# Fitting a nanobody to an acidic, helical surface

How does a binder cover hydrophobic side chains when charges lie all around them? This site on a DUF2383 domain-containing protein from Siphonobacter sets leucine, valine and isoleucine among mostly acidic residues, which are costly to bury without a partner. All structures and binding outcomes here come from computation, not measurement.

Target sequence: MATEMENLIDQLDLLVKINIDRTNGYTVAARDVEDPQLKVLFEKLGKESEDFAEDLGEVLKKYKQTPPETGTTAARFHQFWIDIKEKLLGKDRDAILSSCEAGDETALATYTEALAHDKIQTLPGLQVLLEGQQTIIAQDLLLIQSLRKEEKNISQA

Starting nanobody: EVQLVESGGGVVQPGGSLRLSCAASGFPVSKRAMYWYRQAAGIERELIASIQRSGRTRYVDSVKGRFTISRDNSENTMYLQMNSLRAEDTGLYYCAAFGVSLELIVFYWGQGTLVTVSS

Initially, the binder's CDR2 loop faces the acidic stretch around target Asp51, while CDR3 covers target Val59, Val128 and Leu129. Each mutant is made from, and compared with, the working design, meaning the best so far.

## Glu103→Met

What happens when a CDR3 glutamate becomes methionine? The change is expected to reduce affinity sharply, so the starting design stays. Binder Glu103 only grazes target Lys62, and the mutant cannot be placed reliably. So slight a contact does not explain the loss.

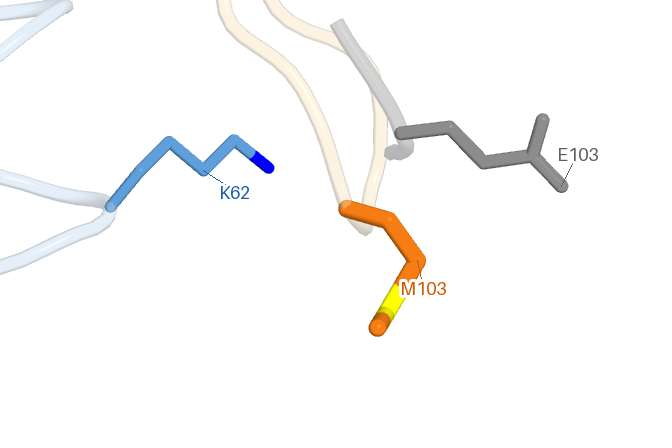
Glu103→Met beside target Lys62, with the old side chain gray, the new one orange and target residues blue. Only one of the repeated predictions is pictured each time, with dashes for its possible hydrogen bonds; some don't hold up in repeat predictions, and the text doesn't count them.

## Arg58→Ile + Phe98→Trp

How does isoleucine in CDR2 fare alongside a larger ring in CDR3? The pair is expected to enhance affinity greatly, and this mutant becomes the working design.

Binder Arg58 forms salt bridges with target Glu48 and Asp140 but sits near the like charge of Lys44. Isoleucine keeps the packing on target Ile136 and adds Phe52, plausibly trading mixed electrostatics for hydrophobic contact. Binder Trp98 meets target Asp55, Val59 and Leu129 as phenylalanine does, with a broader ring. CDR3 loses its backbone hydrogen bonds to target Lys62, and neither change can take sole credit for the net gain.

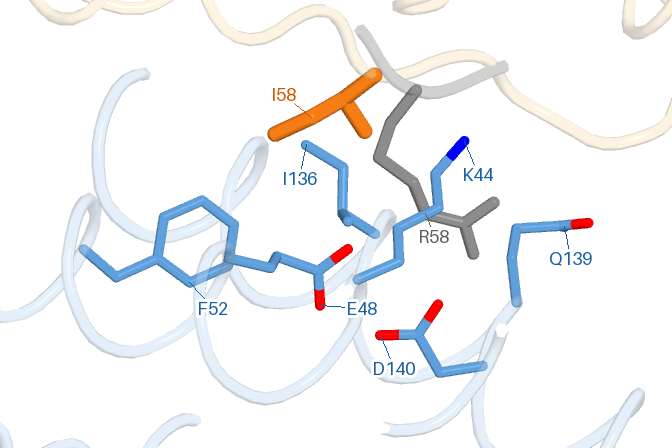
Arg58→Ile among target Lys44, Glu48, Phe52, Ile136 and Asp140.

## Ile58→Val + Trp98→His

What if both side chains shrink? Together they are expected to reduce affinity severely, and neither is kept. No dependable bound structure emerges. Valine may fall short of target Phe52 and Ile136, while the more polar histidine may cover target Val59 and Leu129 poorly.

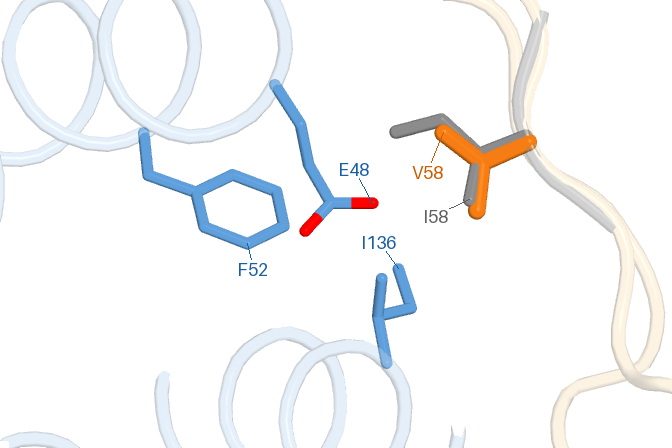
Ile58→Val laid onto the earlier pose, near target Glu48, Phe52 and Ile136.

## Ile58→Arg + Leu104→Trp + Phe107→Leu

How does arginine do at 58 when CDR3 gains one aromatic residue and loses another? This combination is expected to reduce affinity greatly and is set aside, its placement uncertain. It removes the isoleucine lying on target Phe52 and Ile136 and the ring covering target Gly125, Val128 and Leu129. It also enlarges binder Leu104, which merely brushes target Leu123. Any of these could contribute.

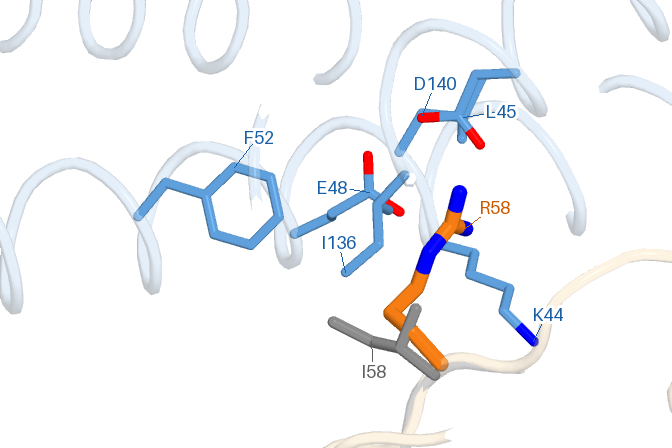
Ile58→Arg laid onto the earlier pose, near target Lys44, Glu48, Phe52 and Ile136.

## Glu103→Gln

Does the charge at binder position 103 matter? Removing it is expected to leave affinity about the same, and glutamate stays. Both residues scarcely reach target Tyr63. Given the methionine result, polarity may count for more than charge, although that mutant has a different parent.

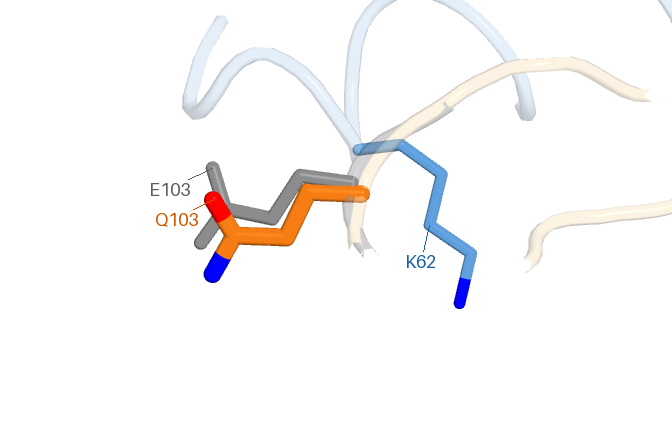
Glu103→Gln beside target Lys62.

## Ser54→Lys + Val100→Gln + Phe107→Val

What comes of lysine in CDR2 with glutamine and valine in CDR3? A steep reduction in affinity is expected, with no clear binding arrangement, so the working design stands. There, binder Ser54 hydrogen-bonds to target Asp51, and binder Val100 rests against target Lys62. Longer replacements might disturb those contacts, and valine at 107 offers less surface to target Val128 and Leu129.

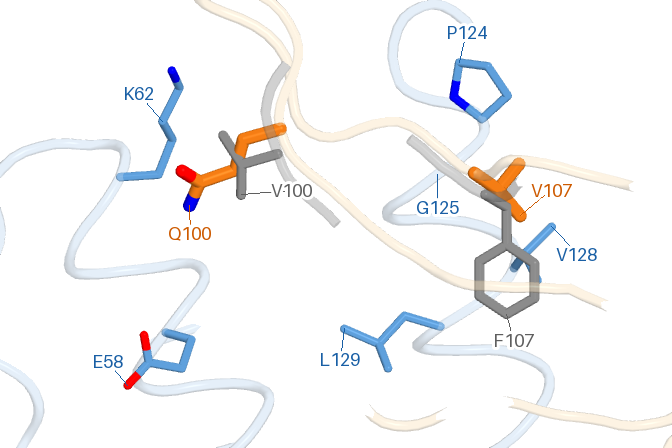
Phe107→Val and Val100→Gln with target Glu58, Lys62, Val128 and Leu129.

## Gln52→Tyr + Glu103→Trp

What do aromatic rings do in place of these polar residues? They are expected to reduce affinity heavily and are dropped. Binder Gln52 lies against target Asp51, whereas binder Glu103 hardly meets target Tyr63. Crowding at 52 or lost polarity at 103 could be responsible, but the mutant yields no trustworthy complex to inspect.

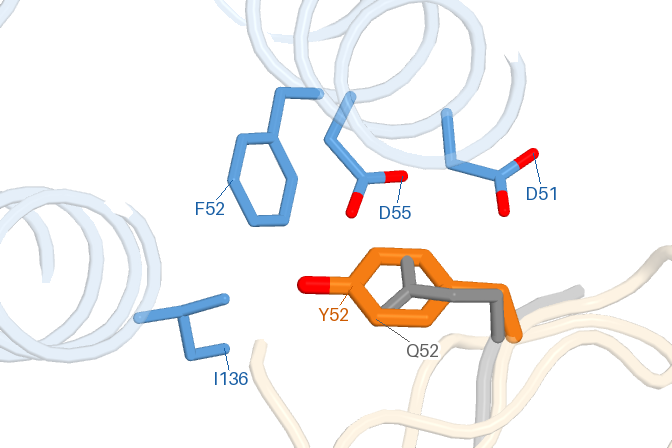
Gln52→Tyr laid onto the earlier pose, near target Asp51, Phe52, Asp55 and Ile136.

## Gln52→Leu + Ile58→His

Suppose position 52 turns hydrophobic while 58 turns more polar? Affinity is expected to hold roughly steady, and the pair is not adopted. Leucine keeps the contact with target Asp51 and adds Glu48 and Phe52. Histidine leaves target Phe52 and lies against Ile136 and Gln139. Binder Arg53 gains a salt bridge to target Glu58 as binder Arg56 loses its bridge to target Asp51. Leucine may compensate by taking over part of isoleucine's patch.

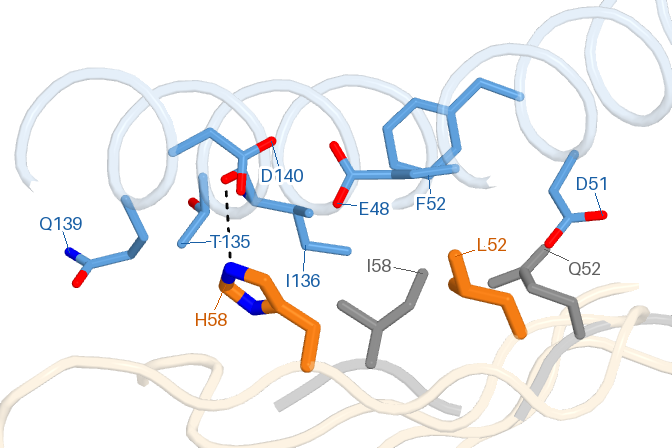
Ile58→His and Gln52→Leu with target Glu48, Asp51, Phe52, Ile136 and Gln139.

## Trp98→Tyr

How does tyrosine compare with tryptophan in CDR3? This change alone is expected to reduce affinity drastically, so tryptophan remains. The mutant has no convincing placement. Tyrosine's smaller ring and hydroxyl tip presumably fit less well where tryptophan spans target Asp55, Val59 and Leu129.

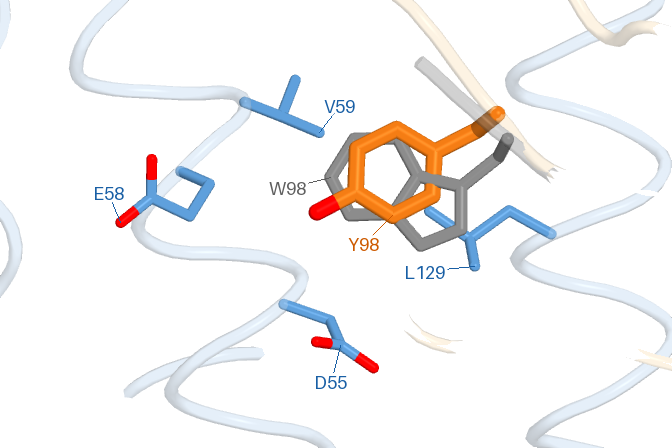
Trp98→Tyr among target Asp55, Glu58, Val59 and Leu129.

## Arg53→Asp + Phe107→Asn

What follows from reversing a CDR2 charge and swapping a CDR3 ring for an amide? The changes are expected to reduce affinity by a wide margin and are discarded. Although the bound geometry is unresolved, chemistry suggests why. Aspartate would repel target Asp55, arginine's salt-bridge partner, and asparagine is a poor match for hydrophobic target Val128 and Leu129.

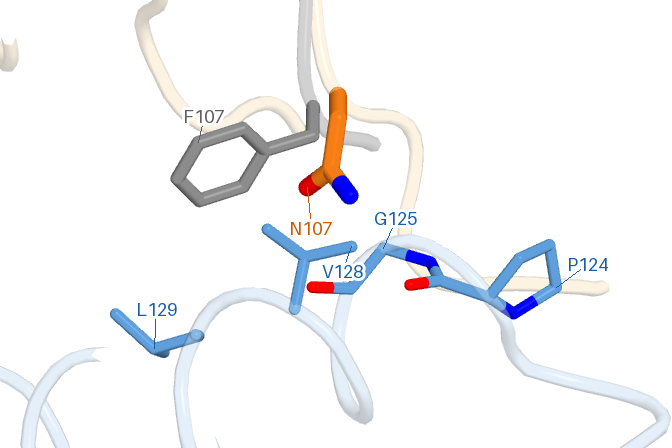
Phe107→Asn laid onto the earlier pose, near target Gly125, Val128 and Leu129.

## Val100→Trp

What does extra bulk do at CDR3 position 100? It is expected to enhance affinity, and tryptophan joins the working design. Valine rests only on target Lys62, while tryptophan also reaches Val59 and hydrogen-bonds to Glu58. That target glutamate additionally gains contacts with binder Arg53 and Trp98, though binder Ile105 leaves target Val59. A broad ring bearing a hydrogen-bond donor seems suited to this mixed patch.

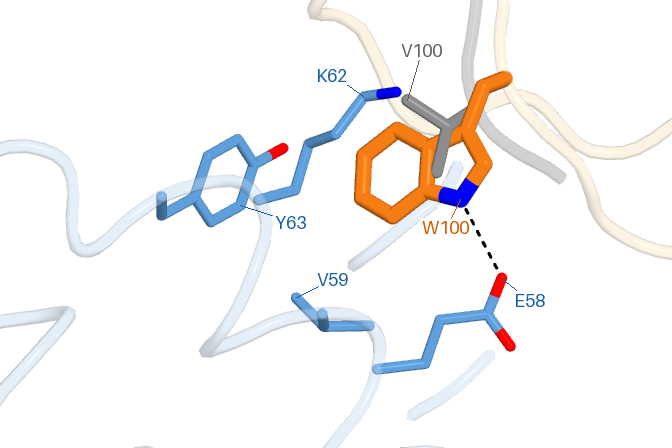
Val100→Trp with target Glu58, Val59, Lys62 and Tyr63.

## Ala33→Val

Does a branched side chain in CDR1 make a difference? Expected affinity is essentially unchanged, and the working design keeps alanine. Either residue just skims target Asp55. Binder Ile105 replaces Trp98 against target Val59, and binder Ser54 loses its hydrogen bond to target Asp51, with no evident net effect.

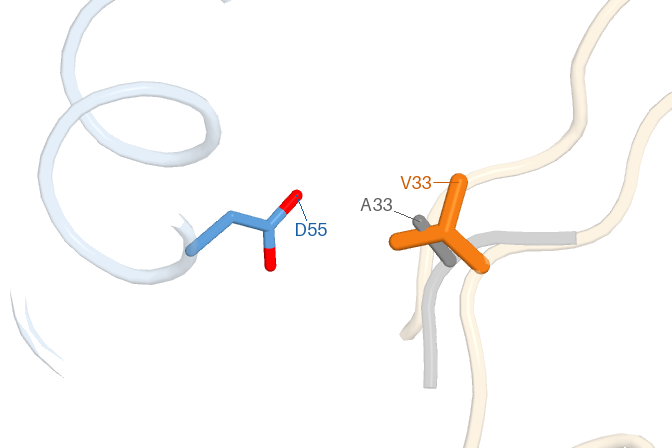
Ala33→Val beside target Asp55.

## Arg53→Ser + Ser54→Met

How does CDR2 fare with serine and methionine facing the acidic helix? The pair is expected to reduce affinity and is not kept. Binder Arg53 forms salt bridges with target Glu54, Asp55 and Glu58, whereas serine finds no lasting partner. Methionine gives up binder Ser54's hydrogen bond to target Asp51 for a glancing touch. Losing this polar network is the likely cost.

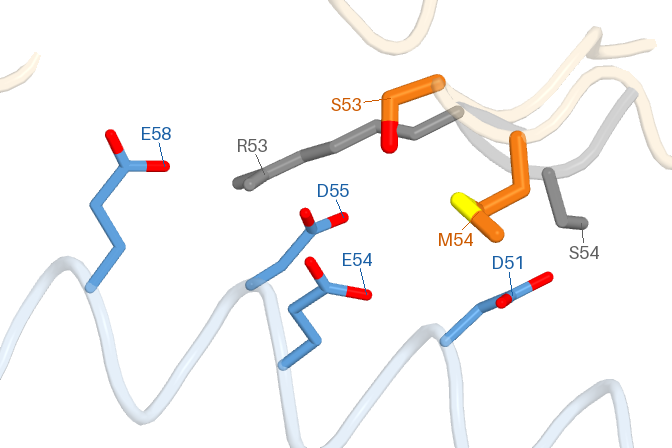
Arg53→Ser and Ser54→Met with target Asp51, Glu54, Asp55 and Glu58.

## Ser101→Thr + Phe107→Leu

What about threonine and leucine in CDR3? Reduced affinity is expected, so the working design stands. The binder shifts, and position 101, previously without a steady partner, makes a backbone hydrogen bond to target Lys62. Leucine retains target Gly125 and Val128 but loses phenylalanine's contact with Leu129. That loss may matter, though the wider rearrangement blurs the cause.

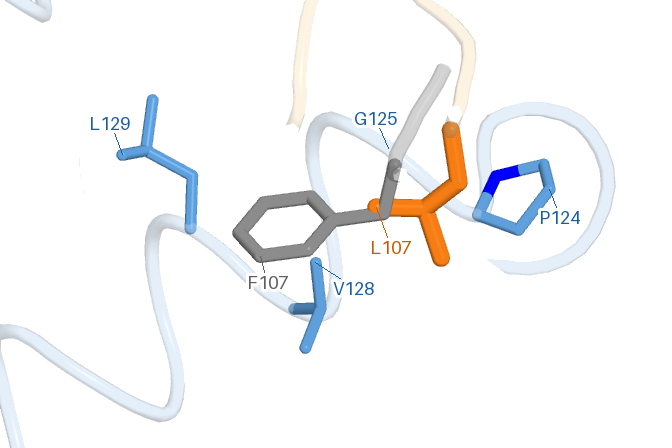
Phe107→Leu with target Pro124, Gly125, Val128 and Leu129.

## Ile58→Arg + Ile105→Thr

What if polar residues replace an isoleucine in each loop? This is expected to reduce affinity strongly, and both isoleucines stay. In the working design, binder Ile58 touches target Glu48, Phe52 and Ile136, and binder Ile105 covers target Gly125, Leu126 and Leu129. The mutant settles into no reliable position, perhaps because both patches lose hydrophobic cover.

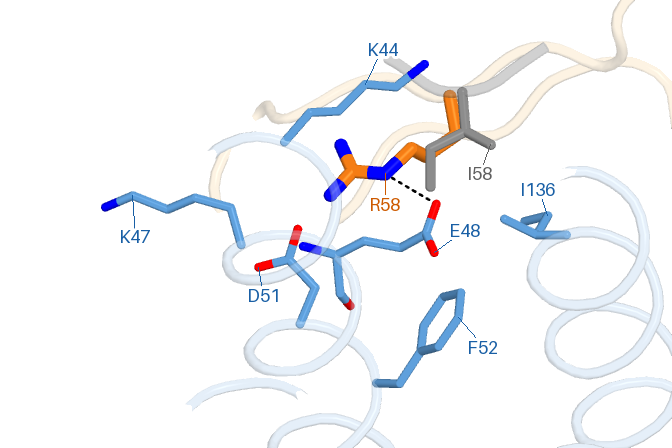
Ile58→Arg among target Lys44, Glu48, Phe52 and Ile136.

## Ala33→Val + Trp100→Val + Leu104→Asp

How do valines at 33 and 100 combine with aspartate at 104? The set is expected to enhance affinity, and all three changes enter the working design.

Binder Val33 only brushes target Asp55 and Leu129. Valine at 100 lies against target Glu58 and Lys62 without tryptophan's hydrogen bond. Position 104 goes from grazing target Thr122 and Leu123 to grazing Lys62. The whole binder shifts, bringing its Tyr35 onto target Val128 and its Gln52 onto target Ile136, while its framework Leu47 leaves target Gly132 and Ile136.

Since Ala33→Val is neutral alone and Trp100→Val undoes a gain, aspartate near a lysine is a tempting explanation. No mutant isolates it, however, and the benefit may depend on the shifted pose.

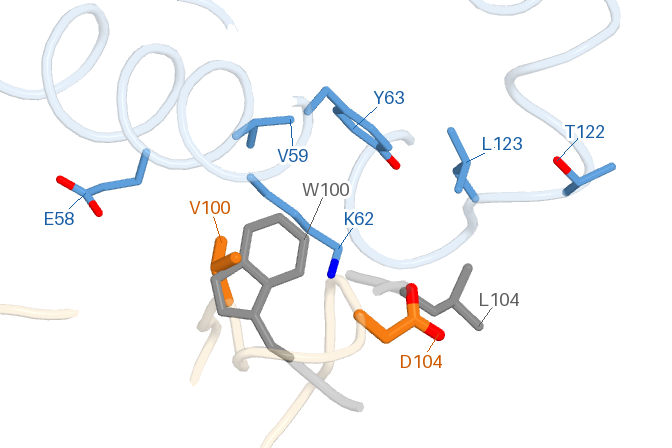
Trp100→Val and Leu104→Asp with target Glu58, Val59, Lys62, Thr122 and Leu123.

## Arg53→Gly + Val100→Ile

What results from glycine at 53 and isoleucine at 100? They are expected to reduce affinity, and neither is carried forward. Glycine forfeits arginine's salt bridges to target Asp51, Glu54 and Asp55, and the binder moves. Isoleucine meets target Glu58 and Lys62 just as valine does, making the missing arginine the likelier cause.

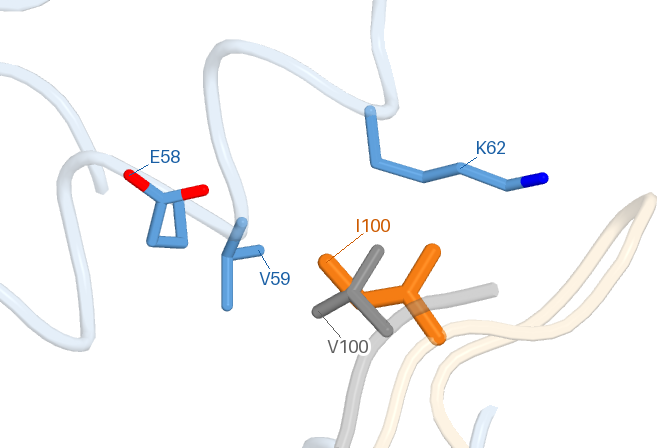
Val100→Ile with target Glu58, Val59 and Lys62.

## Ile58→Met

How does an unbranched hydrophobic chain do at 58? Methionine is expected to reduce affinity, so isoleucine is retained. Isoleucine here spans target Gly132, Thr135 and Ile136, of which methionine keeps only Ile136. The pose shifts, and binder Tyr35 and Gln52 lose their packing. Shape apparently matters as well as hydrophobicity.

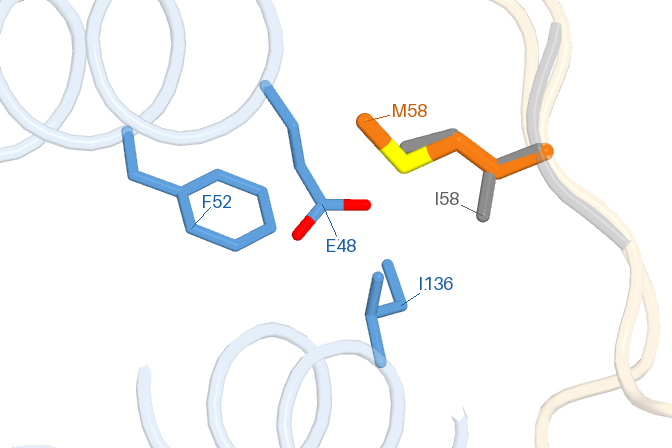
Ile58→Met, with the old binder laid onto the new pose, near target Glu48, Phe52 and Ile136.

## What does this target want from a binder?

The best design of the series carries Ala33→Val + Arg58→Ile + Phe98→Trp + Leu104→Asp. Together these are expected to enhance affinity greatly over the start, and the interface is modelled with confidence.

Final nanobody: EVQLVESGGGVVQPGGSLRLSCAASGFPVSKRVMYWYRQAAGIERELIASIQRSGRTIYVDSVKGRFTISRDNSENTMYLQMNSLRAEDTGLYYCAAWGVSLEDIVFYWGQGTLVTVSS

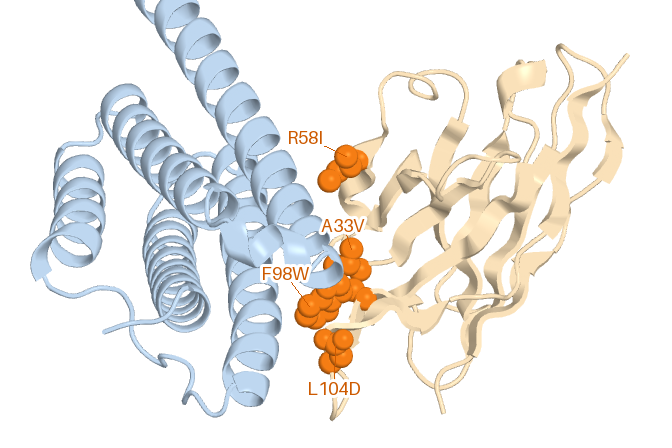
The final complex, with the target pale blue, the binder pale orange and side chains that differ from the start as orange spheres.

In CDR2, the predictions favor arginine at 53, facing target Asp51, Glu54 and Asp55, and compact, branched isoleucine at 58, against target Ile136. Binder Arg56 adds salt bridges to target Glu48 and Asp140, though it is never varied.

In CDR3, they favor tryptophan at 98, over target Val59 and Leu129. Isoleucine at 105 and phenylalanine at 107 extend the hydrophobic cover, on evidence from combined changes only. Position 100 accepts valine or tryptophan depending on context, while the loop's edge near target Lys62 does well with a polar residue at 103 and, in combination, aspartate at 104.

The predictions argue against tyrosine at 98, methionine at 58 or 103, and combinations that remove binder Arg53 or make positions 105 and 107 smaller or more polar.